The target is a DUF2247 family protein from Saprospiraceae, and the sequence used here may be just one domain of it. Its site consists mainly of a helical face near the N-terminus, where aromatic and charged side chains mix, and an acidic strand and tail at the C-terminus.

Target sequence: MEAWEIDFEWLRIRHFLKDLMDQEKLPDLNNVLLLIGIRELGQAKEEWTKEEKRDLMNVAVCTLLEMEGYYQFHALDEEGWPHFEQLKPFDIKGVKDQEEWLKHKVIHYFKAKVFEDEVSVE

Starting nanobody (VHH): QVQLVESGGGLVQAGGSLRLSCAASGRTDSIFLMAWFRQAPGKEREFVAAVGRSGTASYADSVKGRFTISRDNAKNTVFLQMNSLKPEDTAVYYCAALTMNYGPGSVRFRLYWGQGTQVTVSS

Predicted structure:
Amino acid sequence: MEAWEIDFEWLRIRHFLKDLMDQEKLPDLNNVLLLIGIRELGQAKEEWTKEEKRDLMNVAVCTLLEMEGYYQFHALDEEGWPHFEQLKPFDIKGVKDQEEWLKHKVIHYFKAKVFEDEVSVE
Amino acid sequence: QVQLVESGGGLVQAGGSLRLSCAASGRTDSIFLMAWFRQAPGKEREFVAAVGRSGTASYADSVKGRFTISRDNAKNTVFLQMNSLKPEDTAVYYCAALTMNYGPGSVRFRLYWGQGTQVTVSS
Repeated sequence: MEAWEIDFEWLRIRHFLKDLMDQEKLPDLNNVLLLIGIRELGQAKEEWTKEEKRDLMNVAVCTLLEMEGYYQFHALDEEGWPHFEQLKPFDIKGVKDQEEWLKHKVIHYFKAKVFEDEVSVE
Repeated sequence: QVQLVESGGGLVQAGGSLRLSCAASGRTDSIFLMAWFRQAPGKEREFVAAVGRSGTASYADSVKGRFTISRDNAKNTVFLQMNSLKPEDTAVYYCAALTMNYGPGSVRFRLYWGQGTQVTVSS
């Protein structure tokens, strides 16, 4: 995927989420991760504590890494939160631009689970 | 089906200004996002600016503070005001429109391109 395609796909996701959530600003990466976590959790709440937001972002990151084969869903706990088992080591220090890496995985997630692109891109 | 027509390109001296326009026609009610891209000879196409339905804009770092994107939803037209132009802004500028439609359990998108308009900035 070329650099302009990545930029455009990232903008598509941010504008889509802004409109879906009826917000005034484009969500940043952390907000996007939080929304992925909420979607994967499947529970509705009006407010999330600071600790719950951190846990939701961890669910999001584990979900993204599961798509790459590093993690696997293990079980839900008593409150319905997913827990993951690490299948193989992932060295975050080997990633020069962790934000850019996460953007690519987020793009993959939306294209796989949320978006349906038409066959011909003109 | 969406058709895009760019206008406003041309030759300008460094430090000057140009205003590009892109008019959309056809099935324009589903246009979700409008954007400008550019491609200089021998270089990859690059993102310049985008604007959503509500007027929220995004810019490439290389043009922030110099370019302004805006959108007239009633006329389905997007504009790019380019100020403080530099020789490195020389490129073919392409308008793009992304349509969005909800389907069962998914969101469907389609990307349309204009033919491009040449911008040349002389030193």

Residues are numbered sequentially along each chain, not by an antibody scheme. The structures and binding effects are all computed, so treat them as plausible guesses that nobody has measured. Each step changed the binder's best design so far, which I'll call the parent.

Step 1 put glutamine in place of Ala50 and asparagine in place of Gly52, both in CDR2. The predicted grip was far looser than the parent's. The original residues had only grazed the target's Leu11 and His15, and the variant had no reliable pose. Crowding against the helix is possible, but neither change was tested alone.

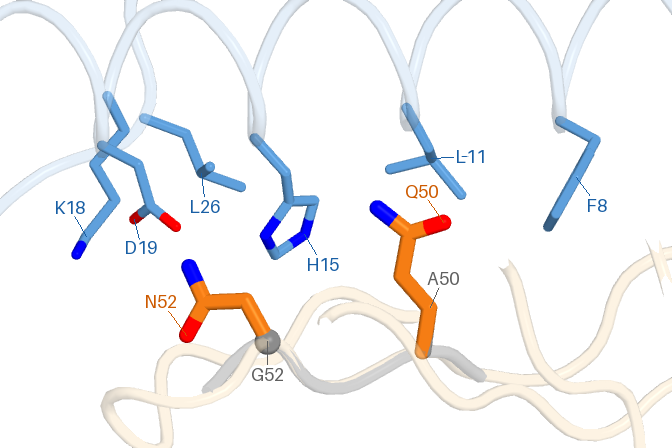
Glutamine for Ala50 and asparagine for Gly52, overlaid on the parent's pose near target Leu11 and His15, with old side chains gray, new ones orange and target residues blue. Throughout, dashed lines are the polar contacts of just the one model drawn; a bond that most other predictions lack is treated as absent in the text.

Step 2 gave the binder glutamine in place of Ser58 (CDR2) and glutamate in place of Tyr102 (CDR3). It was predicted to bind worse. Gln58 packed against the target's Leu11, which serine had merely brushed. Glu102, however, gave up tyrosine's light contact with target Phe16 and Leu20, and a charge may be a poor substitute beside those greasy residues.

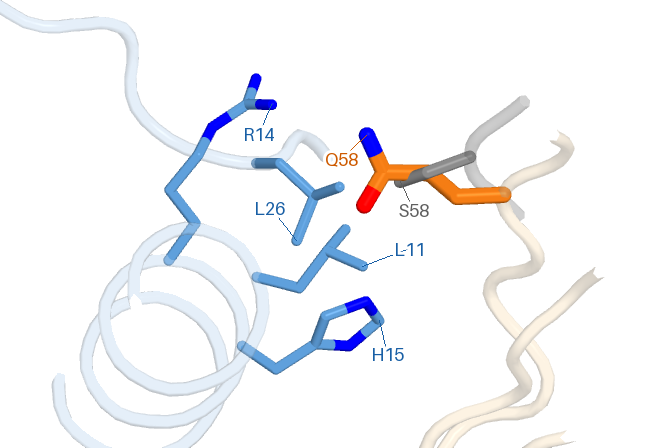
Glutamine for Ser58, with target Leu11, Arg14, His15 and Leu26.

Step 3 used glutamate in place of Gly52 and leucine in place of CDR3's Arg108. Against the parent, it ranked lower for predicted binding. Glu52 hydrogen-bonded to the target's His15 and formed a salt bridge with Lys18, though it sat near the like-charged Asp19. Meanwhile, binder Ser54 lost its hydrogen bond to Lys18, and Leu108 could not keep arginine's salt bridge to target Glu116. Those losses may have outweighed the gains.

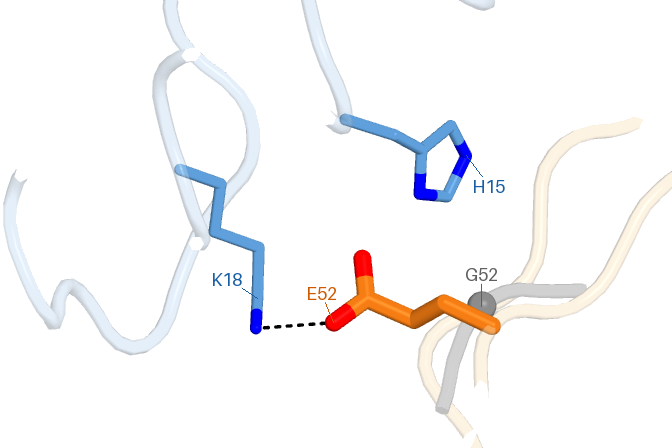
Glutamate for Gly52, with target His15 and Lys18.

Step 4 put tyrosine in place of Phe32 (CDR1) and alanine in place of Leu98 (CDR3). The modelled grip was much weaker, and the pose was uncertain. Phe32 had rested on the target's His15 and Phe16, and Leu98 on its Phe8 and Arg12. Alanine probably left a gap, while tyrosine's hydroxyl may not have fitted.

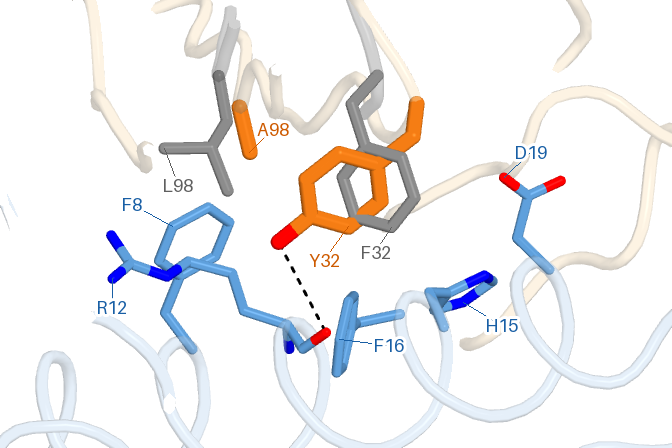
Tyrosine for Phe32 and alanine for Leu98, with target Phe8, Arg12, His15 and Phe16.

Step 5 combined valine in place of Leu98, tryptophan in place of Ser106 and alanine in place of Arg108, all in CDR3. This binder was expected to bind far worse. The model could not place it with confidence. The changes shrank the side chain facing the target's Phe8 and Arg12 and removed both a hydrogen bond and a salt bridge to its Glu116, so there were several suspects.

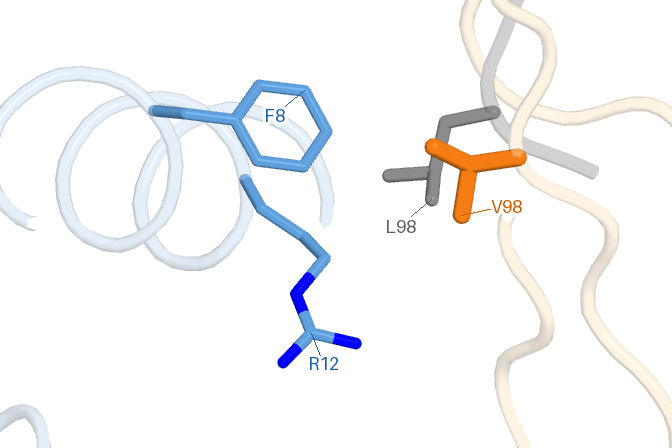
Valine for Leu98, with target Phe8 and Arg12.

Step 6 tried tyrosine in place of Arg53 (CDR2), threonine in place of Ser58 and leucine in place of Tyr102. It ranked below the parent for predicted binding. Thr58 packed on target Leu11, but Tyr53 and Leu102 lost their predecessors' faint contacts with target Asp19, Phe16 and Leu20. The binder's Arg108 and Arg110 also packed less against the acidic tail. As in step 2, reaching Leu11 was not enough to offset the rest.

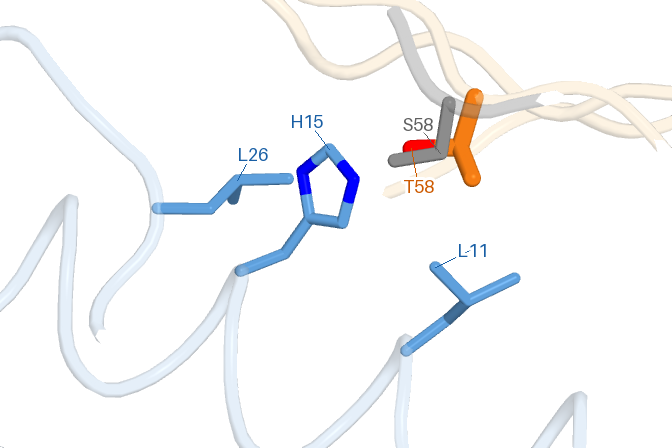
Threonine for Ser58, with target Leu11, His15 and Leu26.

Step 7 put arginine in place of Ala35 (CDR1) and serine in place of Arg108. The predicted hold was far looser, with no dependable pose. Ala35 had made no steady target contact, but a long, charged side chain may not fit there. Serine also forfeited the salt bridge to target Glu116.

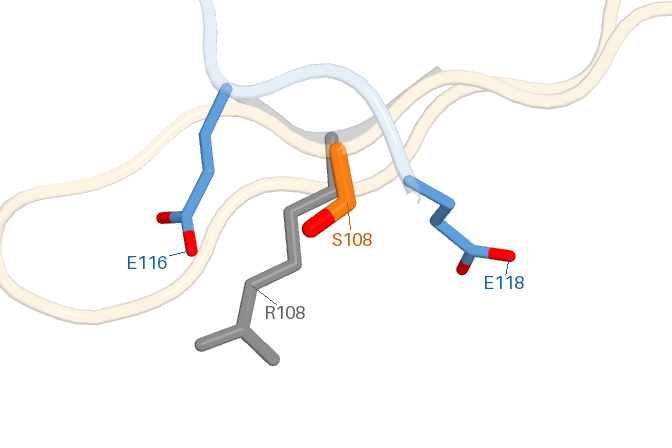
Serine for Arg108, overlaid on the parent's pose, with target Glu116 and Glu118.

Step 8 gave the binder isoleucine in place of both Leu33 (CDR1) and Leu98. Binding was predicted to worsen. Ile33 kept its contact with target His15 and added Arg12, whereas Ile98 kept Phe8 but lost Arg12. Binder Arg108 gained a salt bridge to target Glu118, but Val107 lost its backbone hydrogen bond to target Val114. Moving the side-chain branch closer to the backbone may have shifted how the loops sat.

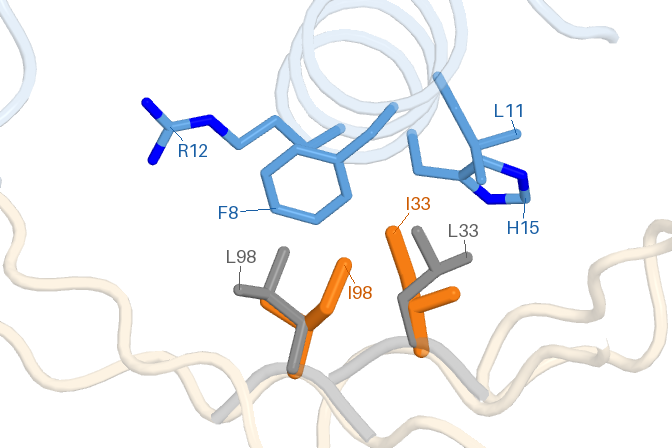
Isoleucine for Leu33 and Leu98, with target Phe8, Leu11, Arg12 and His15.

Step 9 used arginine in place of Asn101 and glycine in place of Ser106, both in CDR3. It ranked about level with the parent for predicted binding. Neither residue at 101 held a steady contact. Glycine lost serine's hydrogen bond to target Glu116, and binder Phe109 lost its backbone bonds to Glu116 and Glu118. The contacts don't explain why this cost so little.

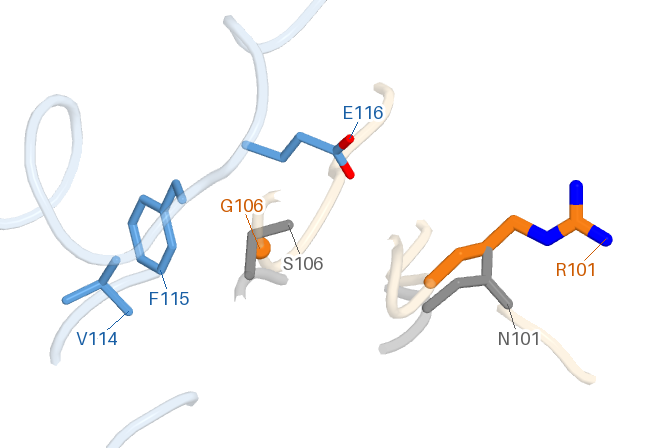
Glycine for Ser106 and arginine for Asn101, with target Val114, Phe115 and Glu116.

Step 10 put histidine in place of Thr56 (CDR2) and arginine in place of Tyr112 (CDR3). The computed grip was looser. His56 covered the same target residues as threonine had (His15, Lys18 and Leu26), and Arg112 added a hydrogen bond to target Ser120. Nothing in these contacts accounts for the decline.

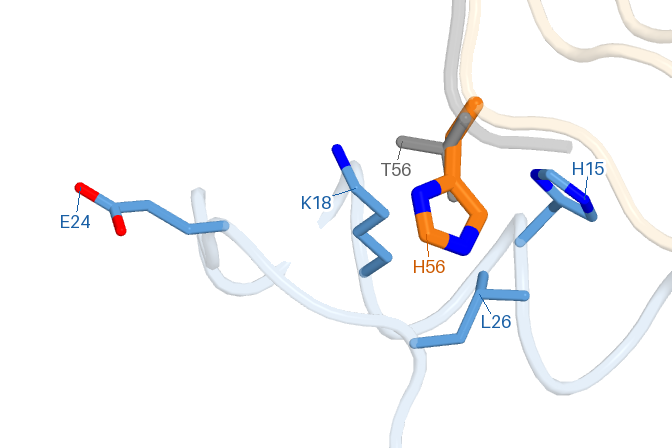
Histidine for Thr56, with target His15, Lys18, Glu24 and Leu26.

Step 11 paired tyrosine in place of Phe32 with leucine in place of CDR3's Met100. The binder was predicted to bind much worse, and its pose was unresolved. Both original residues had leaned on the target's Phe16. Tyr32 had now appeared in two such variants, which suggests its extra length was unwelcome, though it never came alone.

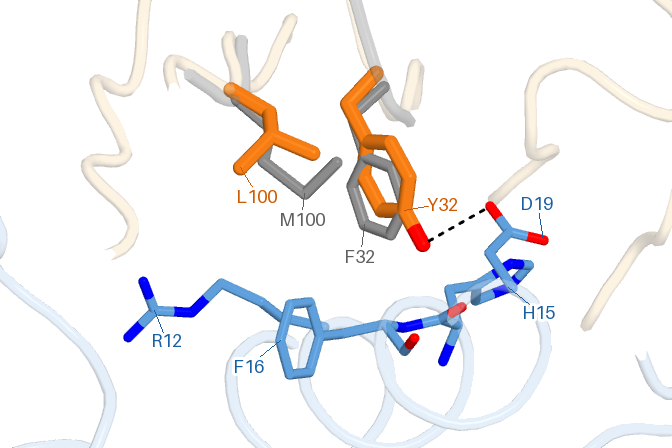
Tyrosine for Phe32 and leucine for Met100, with target Arg12, His15, Phe16 and Asp19.

Step 12 tried valine in place of Ser54 (CDR2) and threonine in place of Val107 (CDR3). It ranked far below the parent for predicted binding and had no trustworthy pose. Valine could not supply serine's hydrogen bond to target Lys18. Val107 had packed on target Phe16 while pairing its backbone with Val114 and Glu116, and threonine put a hydroxyl into that nonpolar spot. Either mismatch could have mattered.

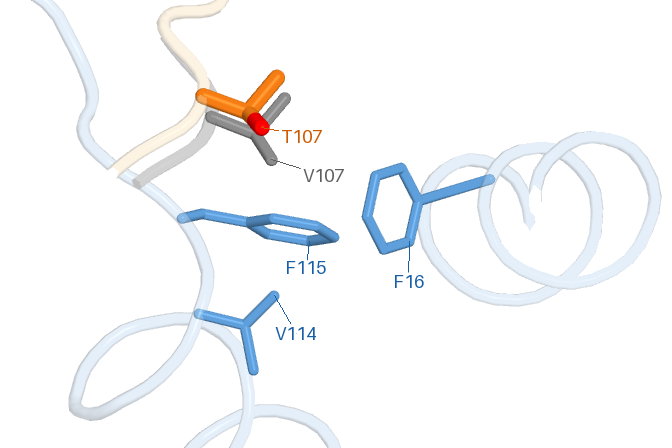
Threonine for Val107, with target Phe16, Val114 and Phe115.

Step 13 put asparagine in place of Ser58 and valine in place of Ser106. The predicted grip was tighter, and this variant became the parent. Asn58 packed on target Leu11 and also hydrogen-bonded to His15, which neither glutamine nor threonine had done. Val106 traded a hydrogen bond to target Glu116 for packing against it, and valine's liking for extended backbones may have suited this strand-pairing stretch. The two changes share the credit.

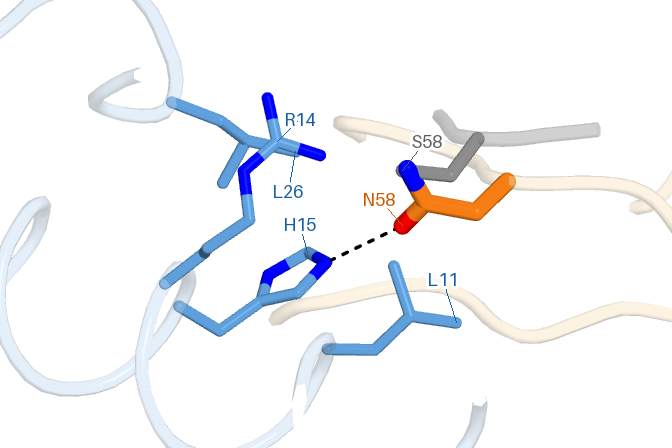
Asparagine for Ser58, with target Leu11, Arg14, His15 and Leu26.

Step 14 gave the binder glutamate in place of Arg108 and phenylalanine in place of Leu111 (CDR3). It was expected to bind far worse. Phe111 kept leucine's packing on target Phe8 and its backbone hydrogen bond to Ser120. Glu108, though, replaced a salt bridge with a negative charge beside the target's Glu116 and Glu118, making repulsion the likelier cause.

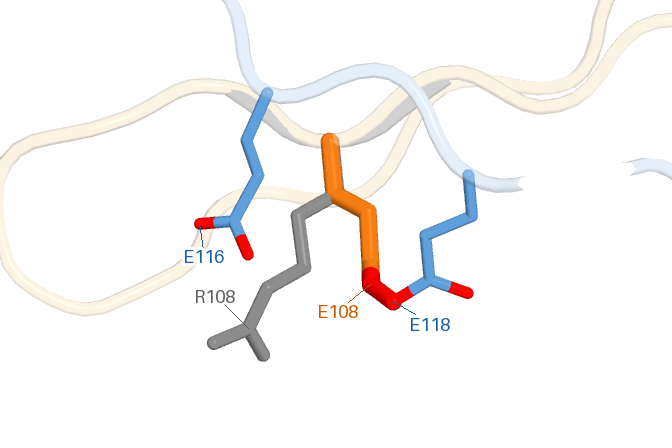
Glutamate for Arg108, with target Glu116 and Glu118.

Step 15 used aspartate in place of Gly52 and tryptophan in place of Leu98. It outranked the parent for predicted binding and was carried forward. Asp52 hydrogen-bonded to target His15 and formed a salt bridge with Lys18, much as glutamate had, but this time binder Ser54 kept its own bond. Trp98 spanned target Phe8 and Arg12, where leucine in this parent had packed only on Arg12. Binder Leu33 and Ala35 also settled against target Leu11 and Phe8, respectively. A broad ring and a short acid both seem to fit, although their contributions can't be separated.

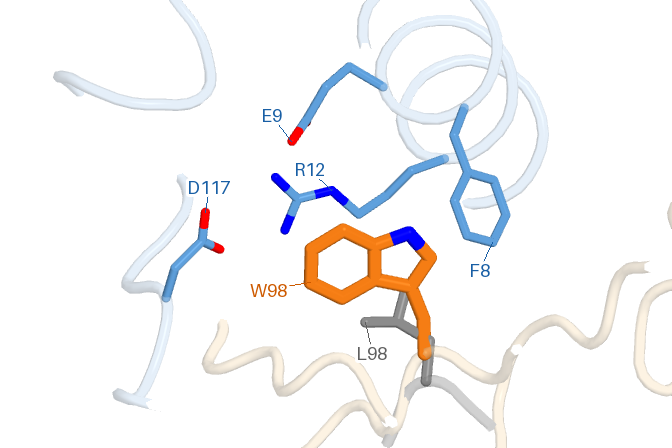
Tryptophan for Leu98, with target Phe8, Glu9, Arg12 and Asp117.

Step 16 put histidine in place of Phe32, lysine in place of Met100 and leucine in place of Gly103 (CDR3). The modelled grip tightened, making this the new parent. His32 preserved the packing on target His15 and Phe16 and added a hydrogen bond to the backbone of Arg12. Lys100 exchanged methionine's contact with Phe16 for a salt bridge to target Asp19. Leu103, like glycine, made no steady contact. The new polar bonds plausibly outweighed small losses by binder Arg108 and Arg110 along the tail.

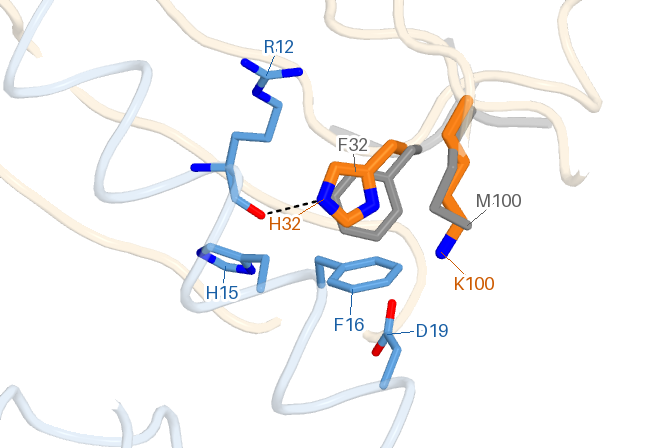
Histidine for Phe32 and lysine for Met100, with target Arg12, His15, Phe16 and Asp19.

Step 17 tried glycine in place of Ala97 and proline in place of Phe109, both in CDR3. Predicted binding was far worse, and no convincing pose emerged. Ala97 had no steady target contact, but Phe109 had packed on the target's Arg12 and Phe115 and paired its backbone with Glu116 and Glu118. Proline lacks both the aromatic ring and a backbone NH, so it probably disrupted that pairing.

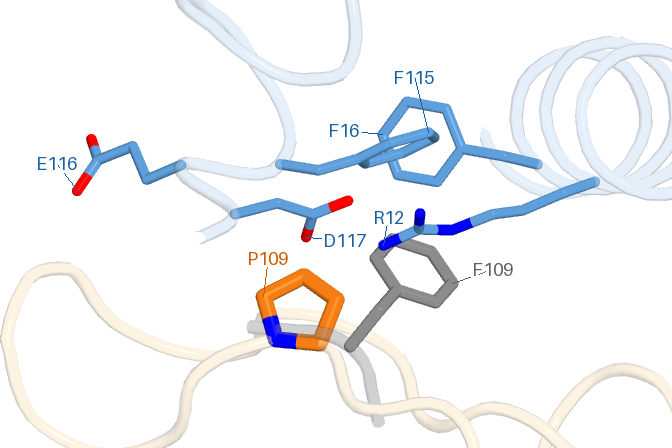
Proline for Phe109, with target Arg12, Phe16, Phe115, Glu116 and Asp117.

The best design overall came from step 16. It carried His32, Asp52, Asn58, Trp98, Lys100, Leu103 and Val106, had a confidently modelled interface, and ranked far above the start for predicted binding.

Final sequence: QVQLVESGGGLVQAGGSLRLSCAASGRTDSIHLMAWFRQAPGKEREFVAAVDRSGTANYADSVKGRFTISRDNAKNTVFLQMNSLKPEDTAVYYCAAWTKNYLPGVVRFRLYWGQGTQVTVSS

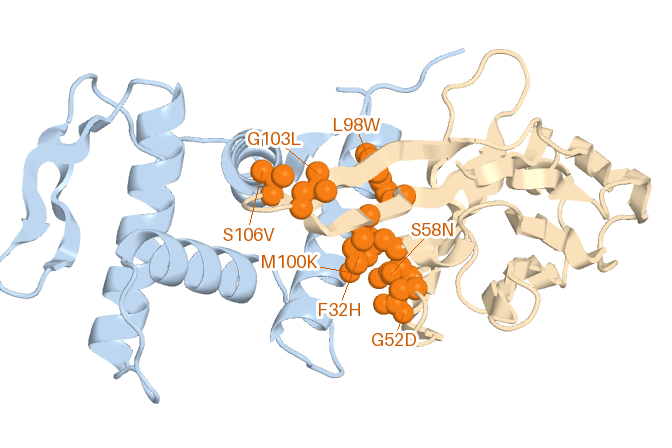
The final complex, with the target pale blue, the binder pale orange and side chains that differ from the start as orange spheres.

So what does this target want? Bearing in mind that changes always came in groups, the predictions favor broad nonpolar cover over its Trp4, Phe8 and Leu11. The binder supplied that through Leu33, Leu111 and the untested framework residues Phe37, Phe47 and Trp113, with a large aromatic at 98 reaching from target Phe8 to Arg12. Around the target's His15, Lys18 and Asp19, they favor well-placed polar partners: a compact, hydrogen-bonding ring at binder position 32, aspartate at 52, serine at 54, asparagine at 58 and lysine at 100. Along the C-terminal strand, they favor backbone pairing through binder Val107 and Phe109, with Arg108 and Arg110 meeting the target's Glu116 and Glu118.

The predictions argue against smaller or beta-branched residues at binder position 98, tyrosine at 32, a polar side chain at 107 and proline at 109. Every variant that gave up Arg108 was predicted to bind worse, and an acid there is especially hard to justify beside such a negative tail.